# Fitting a minibinder to 5-formyltetrahydrofolate cyclo-ligase

This site on 5-formyltetrahydrofolate cyclo-ligase, from a Gammaproteobacteria bacterium, poses a problem of mixed chemistry. Aromatic and aliphatic side chains lie among polar groups and charges of both signs, so a binder must cover greasy surface without stranding a charge. Every structure and outcome here is computed, and none comes from an assay.

Target sequence: MVQASRKALRSQRRGLSQTEQRRAAEAVAQSAKHLIASLNLRTLGAYWPNDGELSGLPILQEALVLGLTCTLPIISNQSLTFARIGPTTRFHPNRYEILEPIQDADSEVPLLQHDALFMPLVGFNETGARLGMGGGYYDRTLAHCLAEPKRPVLIGLAHGFQQCSFPTNPWDIPLDYVLTPEEIFQIKIE

Starting binder, 63 residues: MSFRDQVIRLLFSLLAIAHEGDVEYGREVRGRYSPEVQREVRRIVETYPVDPVLERLLDILDQ

Predicted structure:
């Protein structure tokens, strides 16, 4: 596995054309549709793509058509909360220019009520370790899951070139799956 | 595919495209849907505006 820096991977990701990104997102969404059906996933969180991230929005689009509960994240203190979205959801940009749902009463969906989270990443490895943007939002949010016997399935969305070697910590929560345009990685936890 | 499904697909496609800023691609995608679906998506966008992309969405949805 090739060792790569966060900076180099972000640069490579930004170098993809919009057509390449759309094609990749559509291919990954087909794999996600299979996984949603086979695991009977009903409540799904995703993300609004930023900075060349592989988009999970086609996955949400399909999930909404299927009548599933779909959420997008909102920054809250140093972590994330999740709000249900639908056709009438209003959005506003946060301080990173990423669209967030404007919460109405009863729109928050607690983390542990999600069957799965589709997650962005800068890199991943064969053990399911995830290299993020460095802000720690997902790590802090998911720390709650370590003590829970029933947690969301964690599914990374990635381009194939994002598979690489990088330093890891023993307290990091590994992904359960990584979806690339070419393949589904199912991560076996030992 | 039902009318509701087409409205959901077009709406979320155009939200993403408008966020990317690709108005011309947005018009191409819009054109794949019937006038009735386009009209309903426009109604939703006007009733539940998404700043800052509202201007681009309306631009995409104009003929």
């Amino acid at each position: 596995m090739v060792q790569a820096s966060r900076k180099a991977l972000r640069s490579q990701r930004r170098g993809l054309s919009q057509t390449e990104q759309r094609r990749a997102a559509e291919a990954v969404a087909q794999s996600a549709k299979h996984l949603i059906a086979s695991l009977n996933l009903r409540t799904l969180g995703a993300y609004w793509p930023n900075d060349g991230e592989l988009s999970g929005l086609p996955i949400l689009q399909e999930a909404l058509v299927l009548g599933l509960t779909c959420t997008l994240p909102i920054i809250s203190n140093q972590s994330l909360t999740f709000a249900r979205i639908g056709p009438t959801t209003r959005f506003h940009p946060n301080r990173y220019e990423i669209l967030e749902p404007i919460q109405d009463a009863d729109s928050e969906v607690p983390l542990l009520q999600h069957d799965a989270l589709f997650m962005p990443l800068v890199g991943f490895n064969e053990t399911g370790a995830r290299l993020g943007m460095g802000g720690g939002y997902y790590d802090r949010t998911l720390a709650h899951c370590l003590a829970e016997p029933k947690r969301p399935v964690l599914i990374g969305l990635a381009h194939g070139f994002q598979q690489c070697s990088f330093p890891t910590n023993p307290w990091d929560i590994p992904l359960d799956y990584v979806l690339t345009p070419e393949e589904i990685f199912q991560i076996k936890i030992e | 595919m039902s009318f509701r499904d087409q409205v959901i697909r077009l709406l979320f496609s155009l939200l993403a495209i408008a966020h990317e800023g690709d108005v011309e691609y947005g018009r191409e995608v819009r054109g794949r849907y019937s006038p009735e679906v386009q009209r309903e998506v426009r109604r939703i966008v006007e009733t539940y505006p998404v700043d800052p992309v509202l201007e681009r969405l309306l631009d995409i949805l104009d003929q």

Each candidate is compared with the parent sequence, meaning the best design up to that point. Substitutions always refer to the binder.

## 1. Y25R

Binder Tyr25, in helix 2, lies against target Arg22. With Y25R, the predicted outcome is a steep decline in binding. The new arginine still touches Arg22, so repulsion between like charges is the likely cause, although contacts also shift elsewhere.

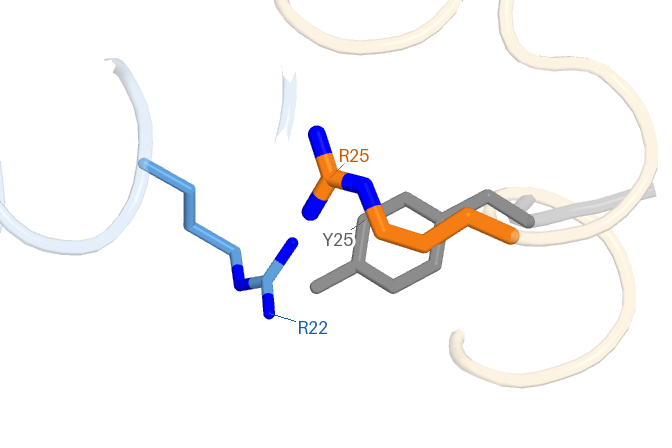
Y25R beside target Arg22, with the old side chain gray, the new one orange and target residues blue. Throughout, dashed lines are the polar contacts of just the one model drawn; a bond that most other predictions lack is treated as absent in the text.

## 2. E20Q

Binder Glu20, in helix 1, forms a salt bridge with the same arginine. E20Q impairs predicted binding. Glutamine keeps the size but loses the bridge and only grazes target Gln18, suggesting that the charge is what counts.

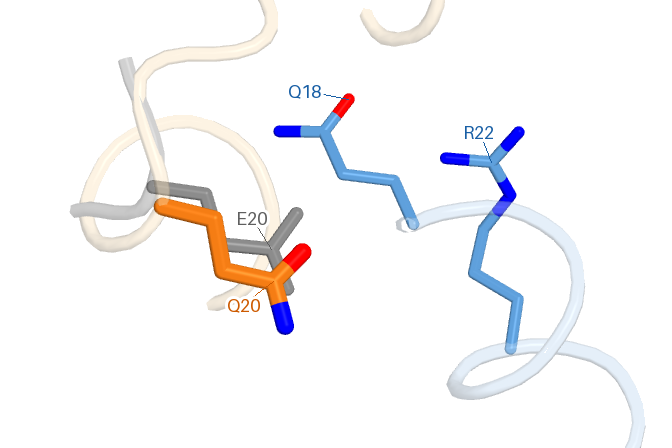
E20Q with target Gln18 and Arg22.

## 3. V50I

Binder Val50, in the loop after helix 3, rests on target Phe91. The V50I candidate matches the parent sequence in predicted binding. Isoleucine meets the same ring, and its extra carbon apparently adds little.

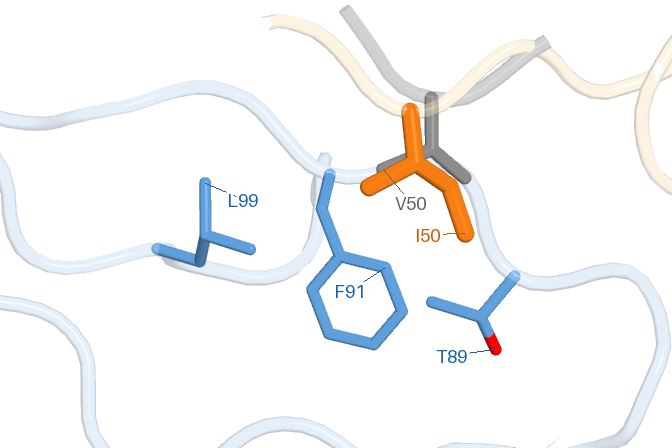
V50I with target Thr89, Phe91 and Leu99.

## 4. R9E

In helix 1, binder Arg9 lies along target Gln61 and Val65, hydrogen-bonds to Gln61 through its backbone, and pairs with Glu62. With R9E, predicted binding falls sharply. The complex cannot be modelled with confidence, so blaming an acid placed near Glu62 is only conjecture.

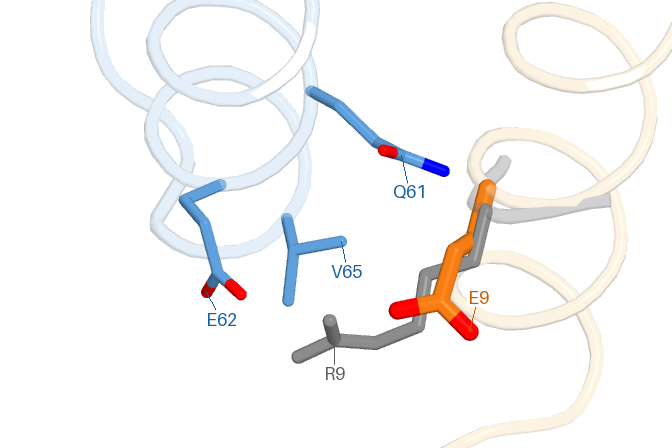
R9E with target Gln61, Glu62 and Val65.

## 5. G26A

Binder Gly26, in helix 2, has no lasting contact with the target. G26A improves predicted binding and enters the parent sequence. Alanine makes no steady contact either, but binder Leu15 now reaches target Trp48 and Phe91, and binder Val50 forms a backbone-to-backbone hydrogen bond with Phe91. Binder Pro52 leaves target Pro93. Alanine favors helices more than glycine does, so it may act by steadying the fold.

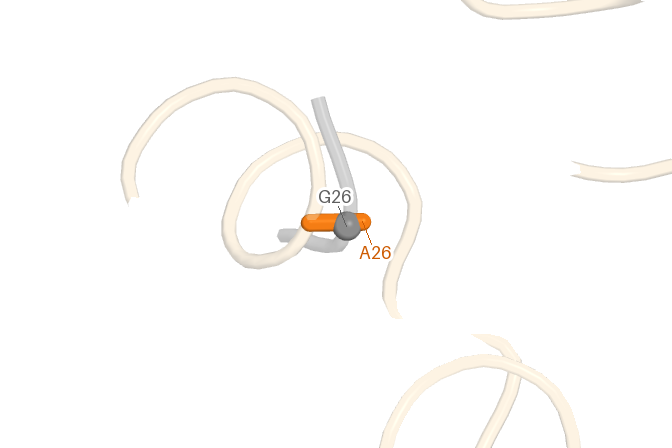
G26A, with no target residue near enough to draw.

## 6. P49G

Binder Pro49, in the loop after helix 3, just brushes target Arg90. The P49G candidate is predicted to outbind the parent sequence and replaces it, now carrying both G26A and P49G. Glycine also only skims Arg90, but binder Ile44 gains contact with target Thr88. A freer loop may let helix 3 settle against the target.

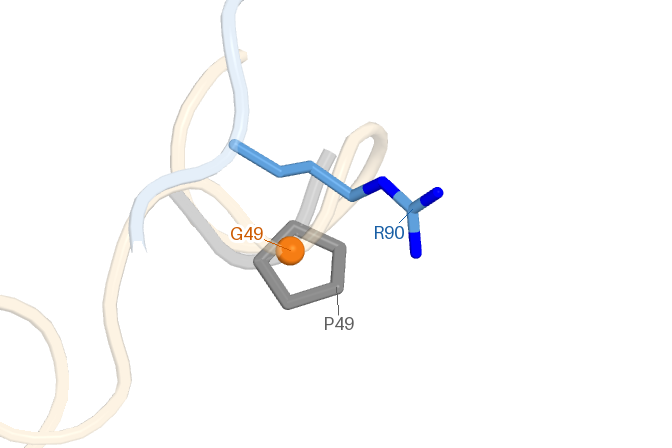
P49G beside target Arg90.

## 7. R9S

Binder Arg9 still contacts target Gln61, Glu62 and Val65 when R9S shortens it. The predicted outcome is essentially no change. Serine hydrogen-bonds to Gln61, and binder Phe12 now leans on that glutamine too. The salt bridge to Glu62 appears dispensable in this parent sequence.

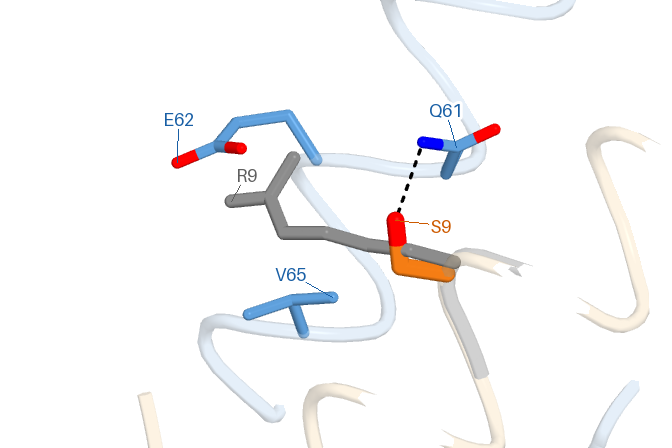
R9S with target Gln61, Glu62 and Val65.

## 8. R4Y

Binder Arg4, in helix 1, initially hydrogen-bonded to the backbone of target Leu64, but now only grazes Leu64 and Val65. R4Y severely impairs predicted binding. Tyrosine finds no steady partner, and binder Ile44 loses target Thr88. These small changes do not explain so large a drop.

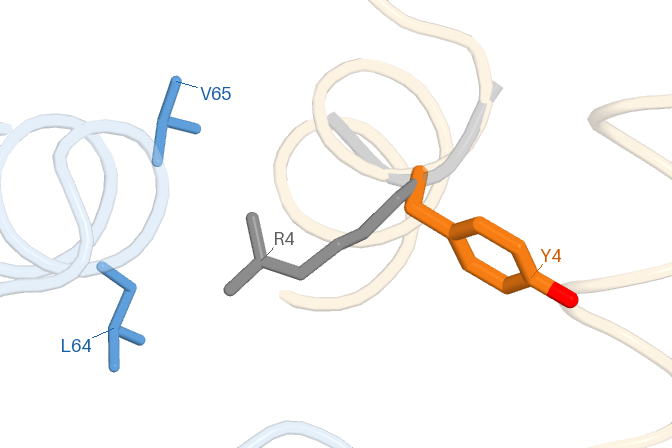
R4Y with target Leu64 and Val65.

## 9. D22G

Binder Asp22, in the loop after helix 1, also forms a salt bridge with target Arg22. The D22G candidate is predicted to bind about as well as the parent sequence. Glycine makes no lasting contact, so this bridge seems expendable, perhaps because binder Glu20 remains to pair with the arginine.

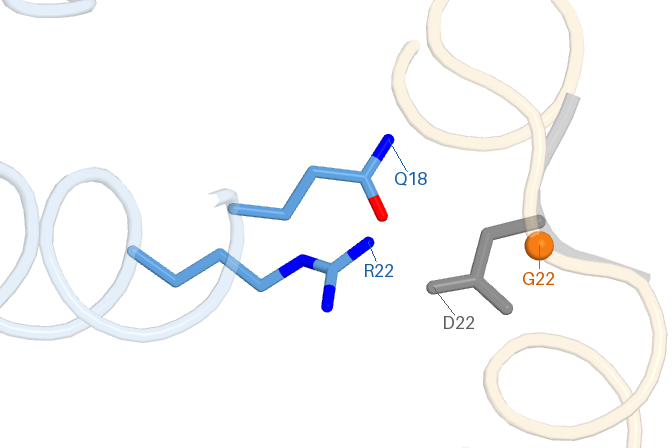
D22G with target Gln18 and Arg22.

## 10. R9E

R9E again reverses the charge that pairs with target Glu62, this time alongside G26A and P49G. Predicted binding is about unchanged. Glutamate keeps the backbone hydrogen bond and packing with target Gln61, while binder Met1 reaches target Val65 and binder Phe12 reaches Gln61. The improved parent sequence may be seated well enough to absorb a substitution that the starting design could not.

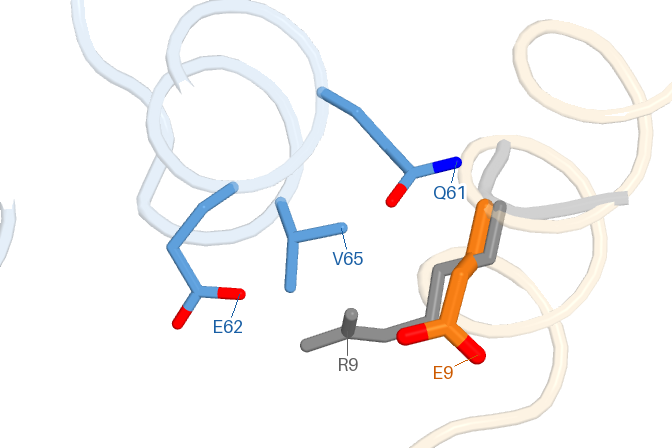
R9E with target Gln61, Glu62 and Val65.

## 11. F12M

Binder Phe12, in helix 1, covers target Leu64, Ile85, Gly86 and Pro87. F12M hardly moves predicted binding. Methionine keeps Leu64 and adds Gln61 but gives up the others, while binder Arg4 hydrogen-bonds to the backbone of target Val65. The gains may offset the losses, and a ring seems optional.

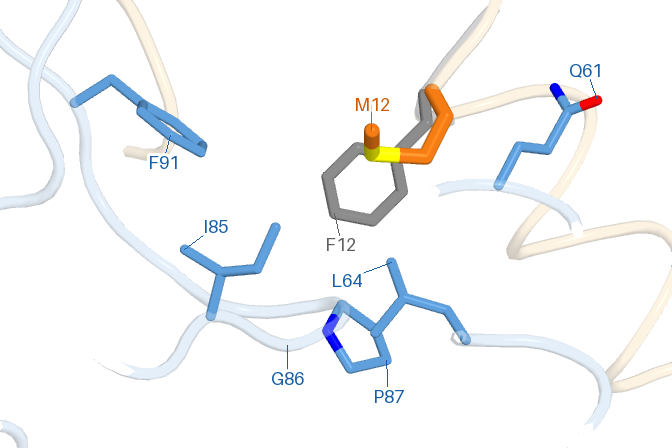
F12M with target Gln61, Leu64, Ile85, Gly86, Pro87 and Phe91.

## 12. S13A

Binder Ser13, next along helix 1, hydrogen-bonds to target Gln61. The S13A candidate is level with the parent sequence in predicted binding. Alanine lacks the hydroxyl and scarcely reaches Gln61, so the bond is probably worth little more than the bonds to water it replaces.

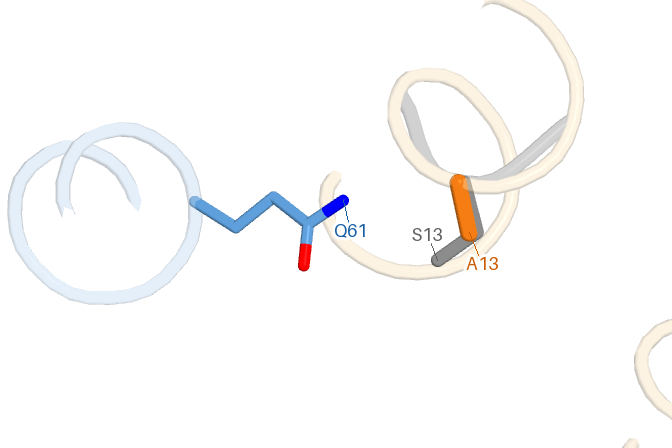
S13A beside target Gln61.

## 13. R9F

R9F puts an aromatic ring where binder Arg9 meets target Gln61, Glu62 and Val65. The predicted outcome is no appreciable change. Phenylalanine lies against all of them and keeps the backbone hydrogen bond. Binder Phe12 gains target Gln61 and binder Leu15 gains target Leu99, while binder His19 loses target Trp48. In this background, position 9 seems largely indifferent to side-chain chemistry.

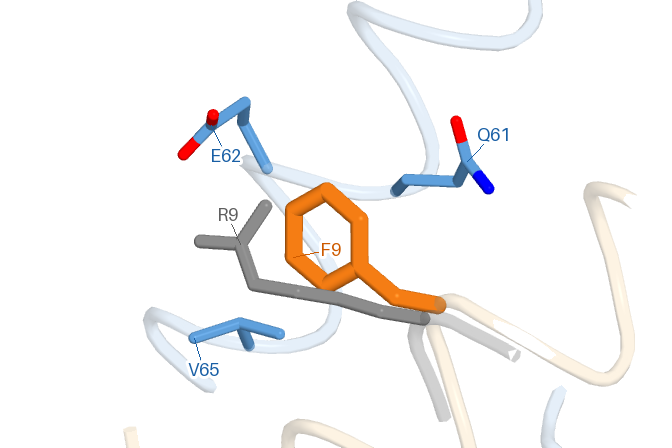
R9F with target Gln61, Glu62 and Val65.

## 14. L15K

Binder Leu15, in helix 1, sits against target Trp48 and Phe91. L15K greatly weakens predicted binding. Lysine abandons the rings and hydrogen-bonds to the backbone of target Pro87 and Thr89. Binder Phe12 shifts from target Gly86 and Pro87 toward Leu57, Leu60 and Gln61, and binder Ile44 loses target Thr88. The new bonds probably cannot repay the lost hydrophobic packing and the cost of stripping water from a charge.

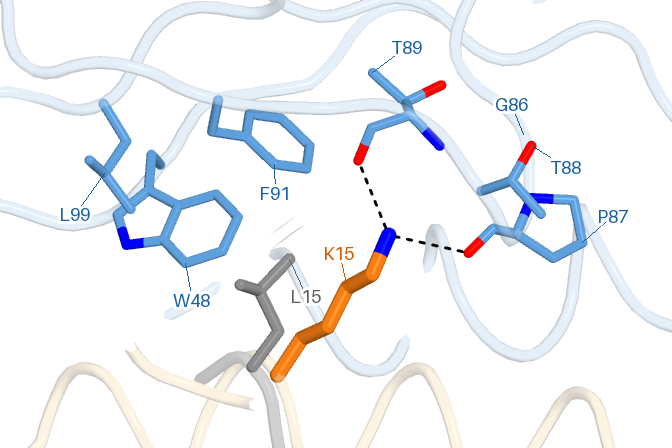
L15K with target Trp48, Gly86, Pro87, Thr88, Thr89, Phe91 and Leu99.

## 15. D51I

Binder Asp51, in the loop before helix 4, lightly touches target Phe91 and Leu99. The D51I candidate is predicted to underperform the parent sequence. Isoleucine does pack against both, but binder Ile44 loses target Thr88. Aspartate often caps the start of a helix, and losing that support may outweigh the added contact.

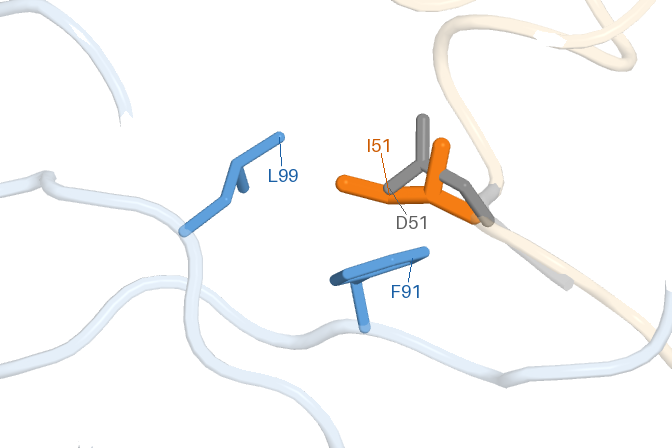
D51I with target Phe91 and Leu99.

## 16. S13G

S13G removes the whole side chain with which binder Ser13 hydrogen-bonds to target Gln61. Predicted binding stays much the same. Glycine hardly touches Gln61, which, as with alanine, suggests that this bond contributes little.

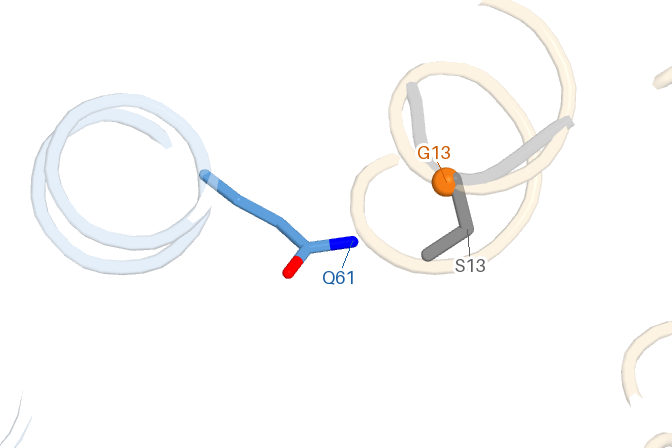
S13G beside target Gln61.

## The final design

The best design carries G26A and P49G. It is predicted to bind far better than the start, with a confidently modelled interface, and both gains appear to be indirect.

Final sequence: MSFRDQVIRLLFSLLAIAHEGDVEYAREVRGRYSPEVQREVRRIVETYGVDPVLERLLDILDQ

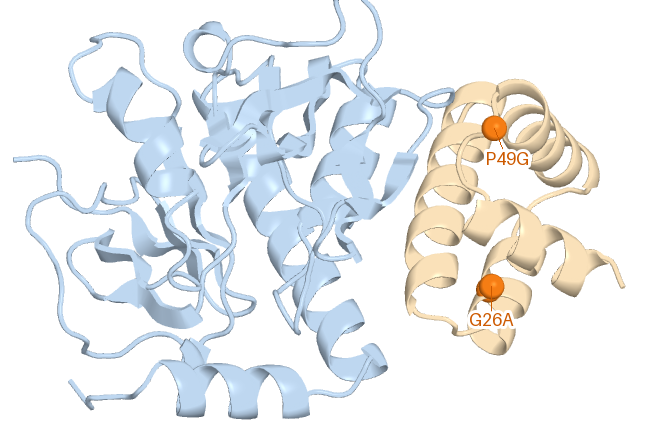
The final complex, with the target pale blue, the binder pale orange and the side chains that differ from the start as orange spheres.

## What this target wants

The predictions favor a hydrophobic face on helix 1, with binder Leu15 against target Trp48 and Phe91, and phenylalanine or methionine at position 12 against target Leu64. Binder Ile8, Leu11 and His19 extend that face, though none was varied. Valine or isoleucine at position 50 suits target Phe91. Around target Arg22, the predictions favor an acid at binder position 20 and tyrosine over arginine at 25.

They also favor residues that may shape the binder itself: Ala26, Gly49 and Asp51. Arg4 is best kept, for reasons the contacts leave unclear. Positions 9, 13 and 22 are forgiving in the improved design, although glutamate at 9 is poorly tolerated in the starting one. Above all, the predictions argue against a positive charge beside the target's arginine or on its aromatic patch, and against assuming that more contact means tighter binding.